# Tuning a nanobody against a bacterial ABM domain

A lysine projects from a helix of the target, a bacterial ABM domain-containing protein, and several side chains of the starting nanobody gather around it. All structures here are computer predictions, and effects on binding are inferred from their modelled interfaces, not measured.

Target sequence: MFARFYKFYITSEYFDDLLKFFDEKAKPLIESVDGHLGIHSVRTSETECIMVSFYTNKDAAEAASEKAAVIFVEMGKWMSAPPEVMGEGEVLRSLNLGH

Starting nanobody: QVQLVESGGGLVQPGGSLRLSCAASGSISSLSVLGWYRQAPGKQRELVAHIGIFGIANYADSVKGRFTISRDNAKNTVYLQMNSLKPEDTAVYYCNERVITVTTSGGISWKMSDSWGQGTQVTVSS

Computed backbone of the complex, before any changes:
């Protein structure tokens, strides 16, 4: 399993619009991507969000980058700066506590 | 590389309507956010409306219900329909194209680039 961490810079007054777009448009597109295993998004401040994406392997992550560009272009309406890749790599351990 | 030219500005009475057009001299990217911004004398440039590739529009609170943004990719044109105009809408209106480019050489990186038009004056006065 392979993971990629993004940092997004969001203009604070648009955060609700971004979440609505995610729920209505981005989520169905992500669910249709082969080798995409899911995401978690965390609001880390009034203007910043960290998202982790999970993939079956590195090749799936690289193939997904161009398909994700459509989503990131739309998100550009709400961003104050370009997104950053904070890091990526092999998932070494995954512990699900069943909550 | 894209040149954006606004038109359709002018003098109008309060309550009137105008339609702004922005024509591109080259192809507008299919992977772009298009927008209208405005700047009144002594104020900072502010967002009026933007529209993404999914056709989802967002508006400044001050113009919601009065203004409508639309895009025509076949004509390389973005429009702003302005209804129920008020004196406070007086400003220079600028067209914007925002492009996000993904570069995969040497790792993954993202760029945001903005292109701006020269502006068109809108004056709302009795």
């Amino acid at each position: 399993m392979f993971a990629r961490f993004y940092k997004f810079y969001i203009t604070s007054e648009y955060f609700d619009d971004l979440l609505k777009f995610f729920d209505e448009k981005a989520k169905p597109l992500i669910e249709s991507v082969d080798g995409h295993l899911g995401i978690h998004s965390v609001r880390t401040s009034e203007t910043e969000c960290i998202m982790v994406s999970f993939y079956t392997n590195k090749d799936a992550a690289e193939a997904a980058s161009e398909k994700a560009a459509v989503i990131f272009v739309e998100m550009g309406k709400w961003m104050s700066a370009p997104p950053e890749v904070m890091g990526e790599g092999e998932v070494l351990r995954s512990l699900n506590l069943g909550h | 590389q894209v040149q954006l030219v606004e038109s359709g500005g002018g003098l109008v009475q309060p309550g009137g309507s105008l339609r702004l057009s922005c024509a591109a001299s080259g192809s507008i990217s299919s992977l772009s956010v298009l927008g209208w911004y405005r700047q009144a004398p002594g104020k900072q440039r502010e967002l009026v409306a933007h529209i993404g590739i999914f056709g989802i529009a967002n508006y400044a609170d001050s113009v919601k219900g009065r203004f409508t943004i639309s895009r025509d990719n076949a004509k390389n044109t973005v429009y702003l329909q302005m209804n129920s105009l008020k004196p406070e809408d007086t400003a220079v209106y600028y067209c914007n194209e925002r492009v996000i480019t993904v570069t995969t050489s040497g790792g993954i990186s993202w760029k945001m680039s903005d292109s701006w038009g020269q502006g068109t004056q809108v004056t709302v006065s009795s």

Numbering runs sequentially along each chain, without an antibody scheme. Swaps and numbered positions refer to the binder, while labels such as K77, that lysine, refer to the target unless marked otherwise. Each design is made from the best so far, the parent, and its swaps are kept only if it becomes the new parent.

## Design 1

In CDR2, binder F54 nestles among target F21, L29, V70 and E74, binder I56 meets F21 and K25, and binder A57 grazes K77. What follows from F to W at position 54, I to L at 56 and A to L at 57?

Result: The swaps are predicted to diminish binding sharply, and no reliable complex emerges. The larger ring may overfill its space, though any of the swaps could be responsible.

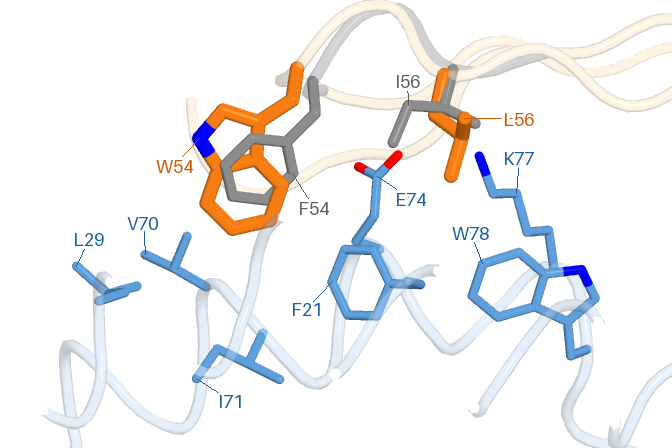
The swaps at 54 and 56 near F21, V70 and K77, with old side chains gray, new ones orange and target residues blue. The close-ups each come from a single predicted structure, whose polar contacts are dashed; a bond that most other predictions lack is treated as absent in the text.

## Design 2

Binder I51 brushes K77, binder N58 hydrogen-bonds to D17 and K77, and binder M112 rests against A81 and P82. How do I to Y at position 51, N to Y at 58 and M to L at 112 fare?

Result: This design badly underperforms in silico. Its placement is uncertain, but tyrosine may be too bulky to reproduce asparagine's polar contacts.

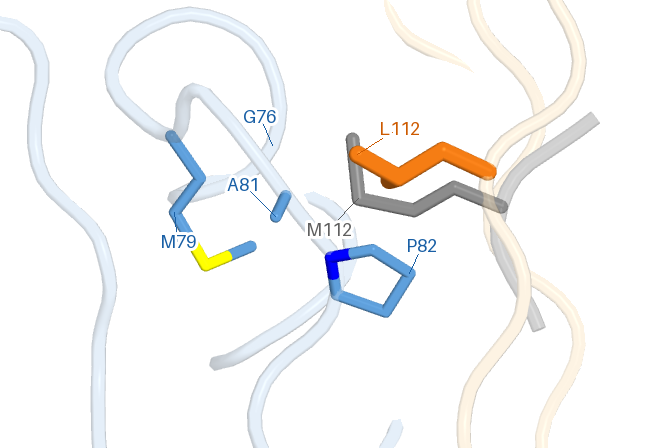
M to L at 112, beside M79, A81 and P82.

## Design 3

Binder L31 skims V70 and V73, and binder G52 lies just off E74 and K77. What about L to W at position 31 and G to Q at 52, with F to Y at 54 in the patch around F21?

Result: The combination is predicted to be strongly deleterious, leaving no dependable binding geometry. Every swap adds bulk, so crowding is plausible.

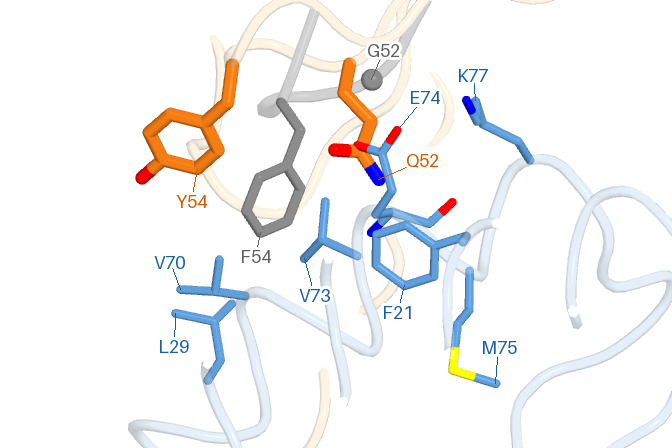
The swaps at 52 and 54, overlaid on the parent's pose near F21, E74 and K77.

## Design 4

Binder S32 only grazes V73, as binder I51 does K77. What happens with S to G at position 32, I to D at 51 and, opposite F21, F to L at 54?

Result: The swaps are predicted to be harmful, and the model cannot place the nanobody with confidence. Leucine may underfill the ring's space, or aspartate may disturb the binder's own core.

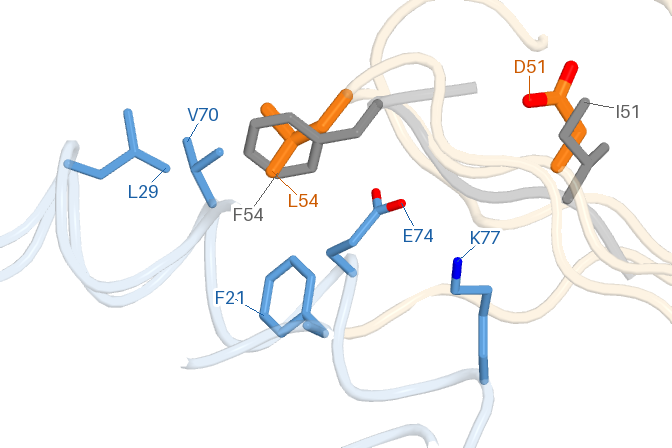
The swaps at 51 and 54, with F21, V70 and K77.

## Design 5

Suppose F to L at position 54, facing F21 and V70, comes instead with I to A at 51 and G to K at 52, both lightly touching K77. What then?

Result: Binding is predicted to diminish greatly, with no trustworthy pose. The added lysine may be cramped or repelled by K77.

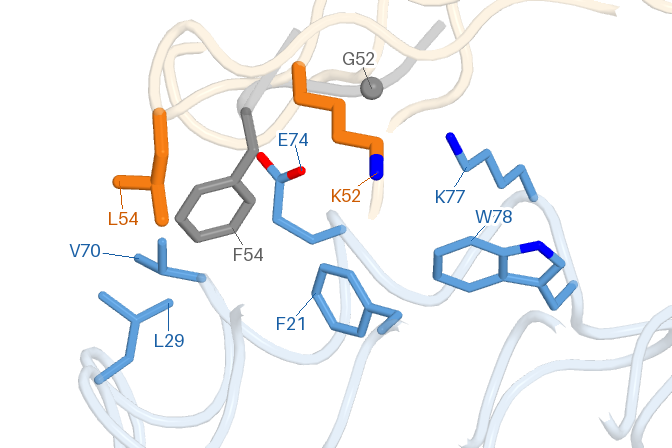
The swaps at 52 and 54 near F21, E74 and K77.

## Design 6

Binder S32 borders V73, binder G52 borders E74, and binder N58 bonds to D17 and K77. How do S to V at position 32, G to R at 52 and N to L at 58 compare?

Result: In silico, the design underperforms by a wide margin and docks unreliably. Leucine's side chain cannot hydrogen-bond, and arginine may need room that glycine never did.

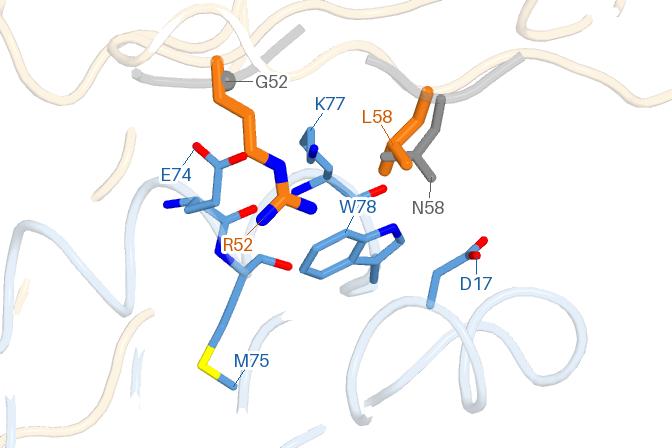
The swaps at 52 and 58, overlaid on the parent's pose near D17, E74 and K77.

## Design 7

In CDR1, binder L31 skims V70 and binder V33 leans on V73 and K77, while binder M112 in CDR3 meets A81 and P82. What do L to I at position 31, V to T at 33 and M to L at 112 do?

Result: Together they are predicted to be very harmful. No convincing complex forms, though threonine's hydroxyl may be a poor match for nonpolar V73.

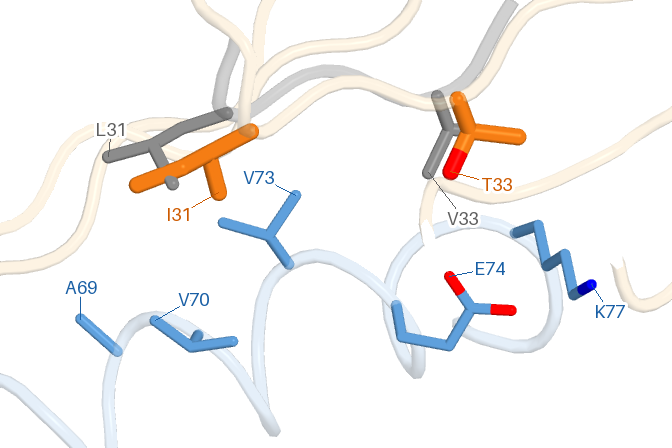
The swaps at 31 and 33, facing V70, V73 and K77.

## Design 8

Binder G52, I53 and F54 run alongside V70 and E74, the latter two making backbone hydrogen bonds to E74. What comes of G to Y at position 52, I to R at 53 and F to W at 54?

Result: The set is predicted to be severely deleterious, and the pose is unresolved. Enlarging consecutive residues probably keeps this loop from hugging the helix.

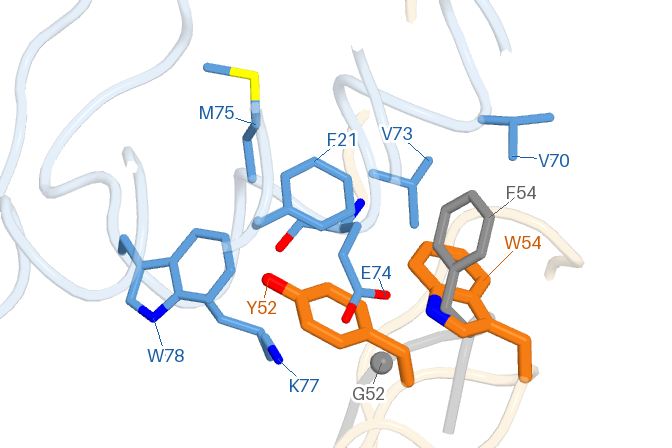
The swaps at 52 and 54, overlaid on the parent's pose near F21, V70 and E74.

## Design 9

Binder S32 grazes V73, binder F54 contacts F21, and binder I108 covers V85. How about S to K at position 32, F to V at 54 and I to G at 108?

Result: The design underperforms in silico and lacks a reliable pose. Shrinking positions 54 and 108 probably sacrifices hydrophobic contact at both ends of the site.

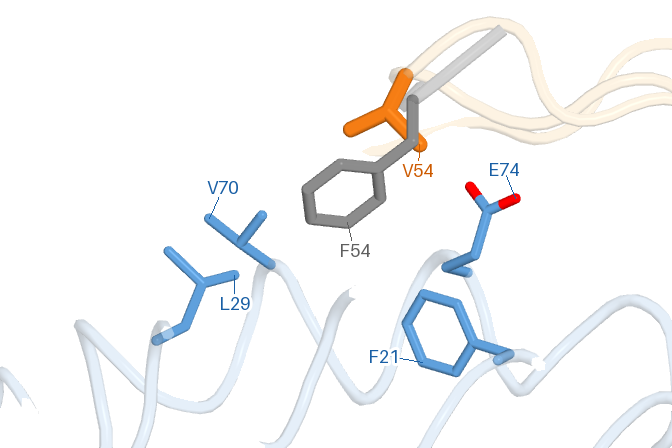
F to V at 54, overlaid on the parent's pose among F21, L29 and V70.

## Design 10

Binder I51 and G52 lightly touch K77, and binder V102 has no lasting target contact. What is the effect of I to L at position 51, G to P at 52 and V to I at 102?

Result: The swaps are predicted to diminish binding heavily, with no credible docking. Proline is the likeliest cause, since it restricts the backbone where glycine allows freedom.

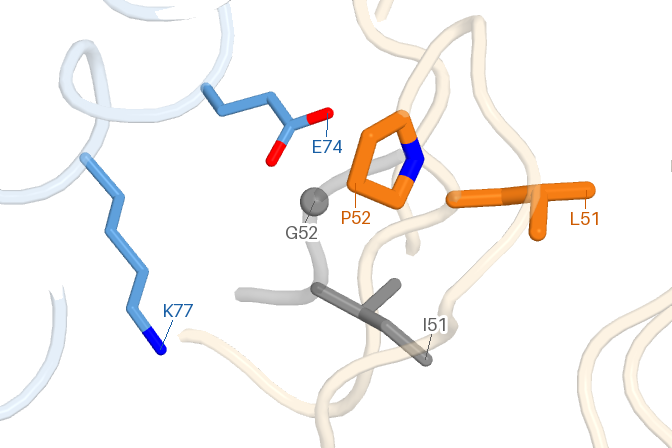
The swaps at 51 and 52 beside E74 and K77.

## Design 11

Binder I56 meets F21 and K25, binder R98 hydrogen-bonds to the G76 and M79 backbone, and binder I108 covers V85. What follows from I to Y at position 56, R to H at 98 and I to T at 108?

Result: These swaps are predicted to be highly deleterious. The complex is too uncertain to explain why, though tyrosine may crowd F21 and threonine offers V85 less nonpolar surface.

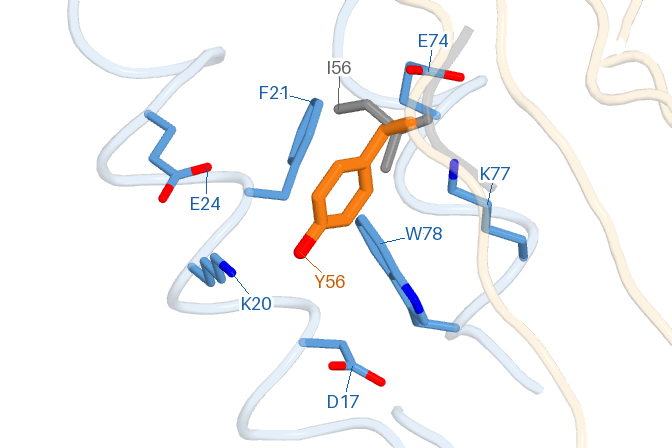
I to Y at 56 near F21, K77 and W78.

## Design 12

Binder N58 bonds to D17 and K77, binder W110 lies against A69, F72 and P83, and binder M112 meets A81 and P82. How do N to D at position 58, W to Y at 110 and M to F at 112 fare?

Result: The design is predicted to boost binding and becomes the parent. Binder Y110 keeps A69 and F72, reaches V85 and hydrogen-bonds to the S65 backbone, while binder F112 extends over G76 and M79. These gains may outweigh placing binder D58 near like-charged D17 and losing binder R98's bond to M79.

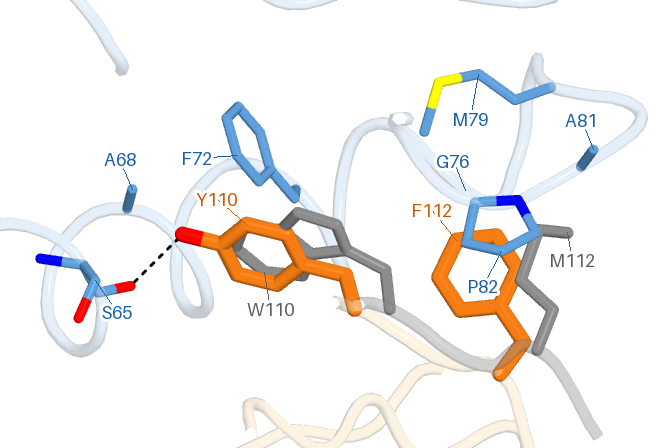
The swaps at 110 and 112, with S65, F72, M79 and P82.

## Design 13

Binder V102 now touches E66, binder T103 has no steady partner, and binder K111 brushes P82. What about V to L at position 102, T to I at 103 and K to E at 111?

Result: This design outperforms in silico and takes over as parent. Binder L102 spans S65 as well as E66, and the close approach of binder D58 to D17 disappears. Either could help; contacts at 103 and 111 are unchanged and explain little.

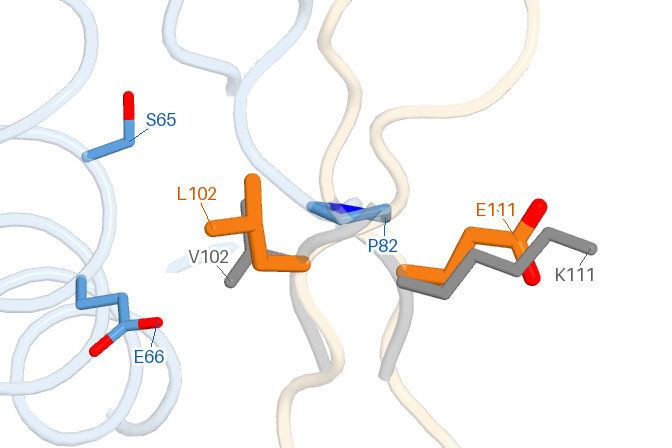
The swaps at 102 and 111 near S65, E66 and P82.

## Design 14

Binder L31 contacts A69 and V70, binder D58 now forms a salt bridge with K77, and binder F112 covers G76, M79, A81 and P82. What happens with L to F at position 31, D to E at 58 and F to Y at 112?

Result: The swaps are predicted to be very harmful. Binder F31 loses A69, and binder E58 touches W78 but forms no salt bridge, perhaps because it is too long. Binder Y112 leaves A81, gaining V73, P83 and a hydrogen bond to the F72 backbone, which apparently does not compensate.

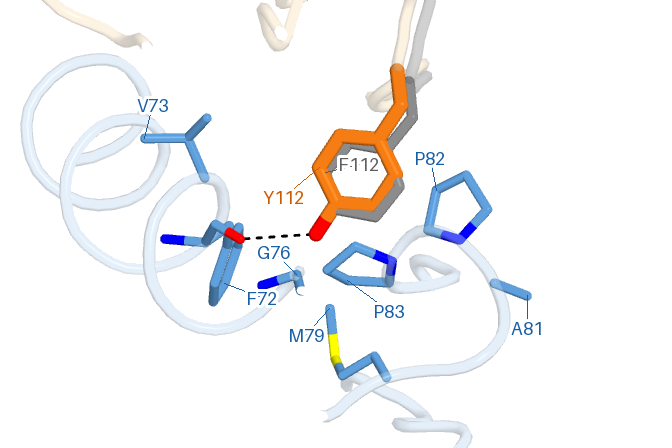
F to Y at 112 among F72, G76, M79 and P82.

## Design 15

Binder G52 skirts E74, binder I108 contacts R4 and V85, and binder Y110 bonds to S65. What do G to D at position 52, I to W at 108 and Y to W at 110 bring?

Result: Binding is predicted to diminish steeply, and no firm pose remains. Tryptophan at 110 fits in the starting design, so suspicion falls on aspartate beside acidic E74 or the bulk at 108.

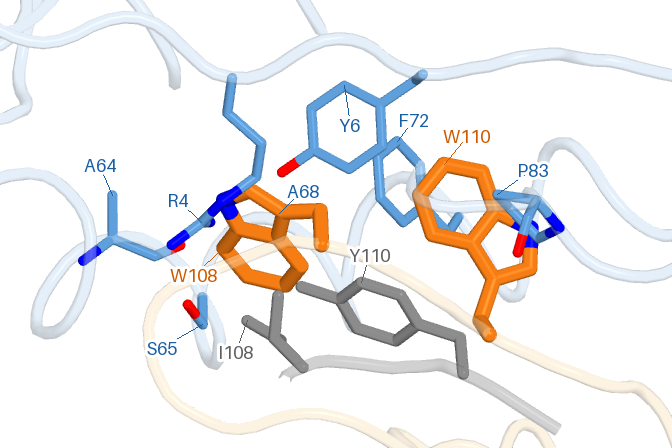
The swaps at 108 and 110, overlaid on the parent's pose near R4, S65 and F72.

## Design 16

Binder G106 has no steady contact, binder Y110 bonds to S65, and binder F112 spreads from G76 to P82. How do G to S at position 106, Y to F at 110 and F to M at 112 compare?

Result: The set is predicted to be neutral, so the parent stays. Binder F110 forfeits the hydrogen bond but adds Y6 and P83, while binder M112 retains only A81 and P82. With contacts also shifting in CDR1 and CDR2, gains and losses may cancel.

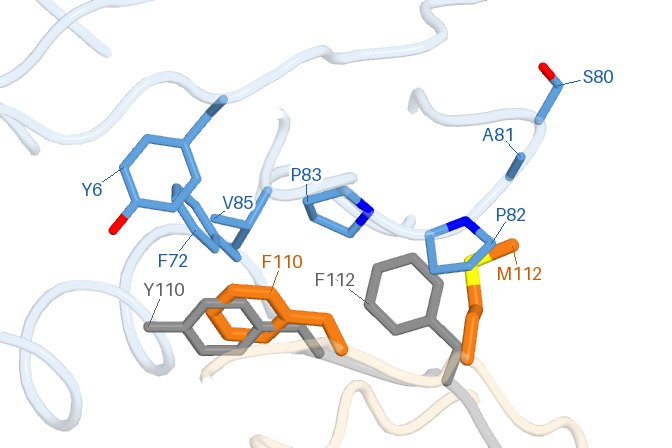
The swaps at 110 and 112 near Y6, F72 and P82.

## Design 17

Binder R98 hydrogen-bonds to the G76 backbone, while binder V99 and G106 lack steady partners. What comes of R to M at position 98, V to T at 99 and G to S at 106?

Result: The design is predicted to be beneficial and becomes the parent. Binder M98 settles against V73 and G76, binder T99 brushes V73, and binder S106 stays free. Binder D58 gains a hydrogen bond to W78, though it nears D17 again. Methionine may suit this nonpolar stretch, and removes a positive charge near K77.

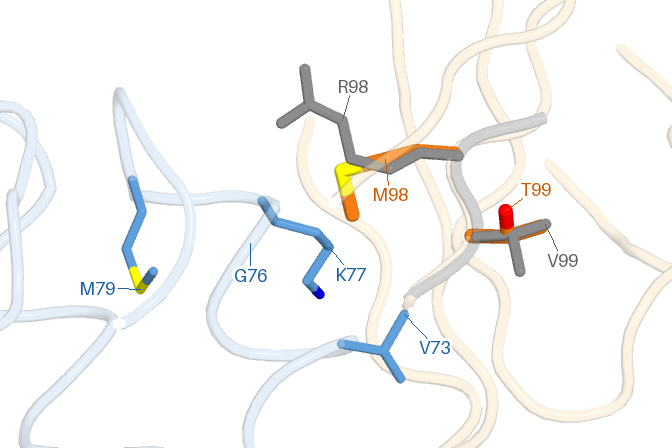
The swaps at 98 and 99 beside V73, G76 and K77.

## Design 18

Binder L31 touches V70, binder V33 leans on V73 and K77, and binder S109 has no steady contact. What about L to I at position 31, V to T at 33 and S to R at 109?

Result: The design greatly underperforms in silico. Binder I31 keeps V70 and binder R109 finds no partner, but binder T33 trades its packing for a hydrogen bond to the V73 backbone, and binder I56 loses F21. Design 7 shares the CDR1 swaps, suggesting that this pair is costly.

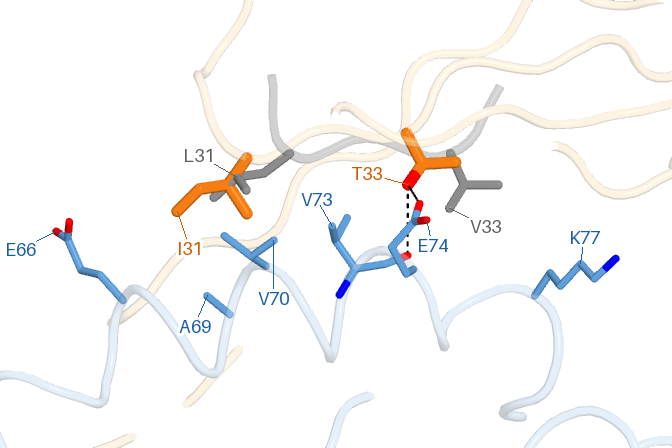
The swaps at 31 and 33 near V70, V73 and K77.

## What this target wants

Design 17 is the best overall, combining its own swaps with those of designs 12 and 13. Its interface is modelled with confidence, and it far outperforms the start in silico.

Final nanobody: QVQLVESGGGLVQPGGSLRLSCAASGSISSLSVLGWYRQAPGKQRELVAHIGIFGIADYADSVKGRFTISRDNAKNTVYLQMNSLKPEDTAVYYCNEMTITLITSSGISYEFSDSWGQGTQVTVSS

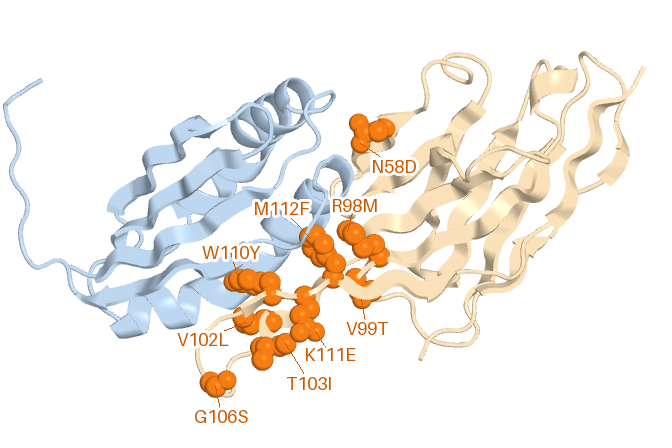
The final complex, with the target pale blue, the binder pale orange and side chains that differ from the start as orange spheres.

Because swaps always come in groups, preferences at single positions remain inferences. In CDR2, the predictions favor glycine at 52, isoleucine at 53 and 56, and phenylalanine at 54, fitting against F21, K25, V70 and E74. K77 is best served by binder V33 and H50 alongside it and a short polar residue at 58, where aspartate can form a salt bridge despite nearby D17.

In CDR3, the predictions favor nonpolar coverage: methionine at 98 and isoleucine at 100 over V73, leucine at 102 by S65 and E66, and isoleucine at 108 on V85. Position 110 suits an aromatic ring against F72, and position 112 suits phenylalanine, or possibly methionine, by A81 and P82.

The predictions argue against any side chain at 52, replacing the residues at 31, 51 or 54, and longer or hydrophobic residues at 58. They also discourage trading nonpolar packing at 33 for a hydrogen bond.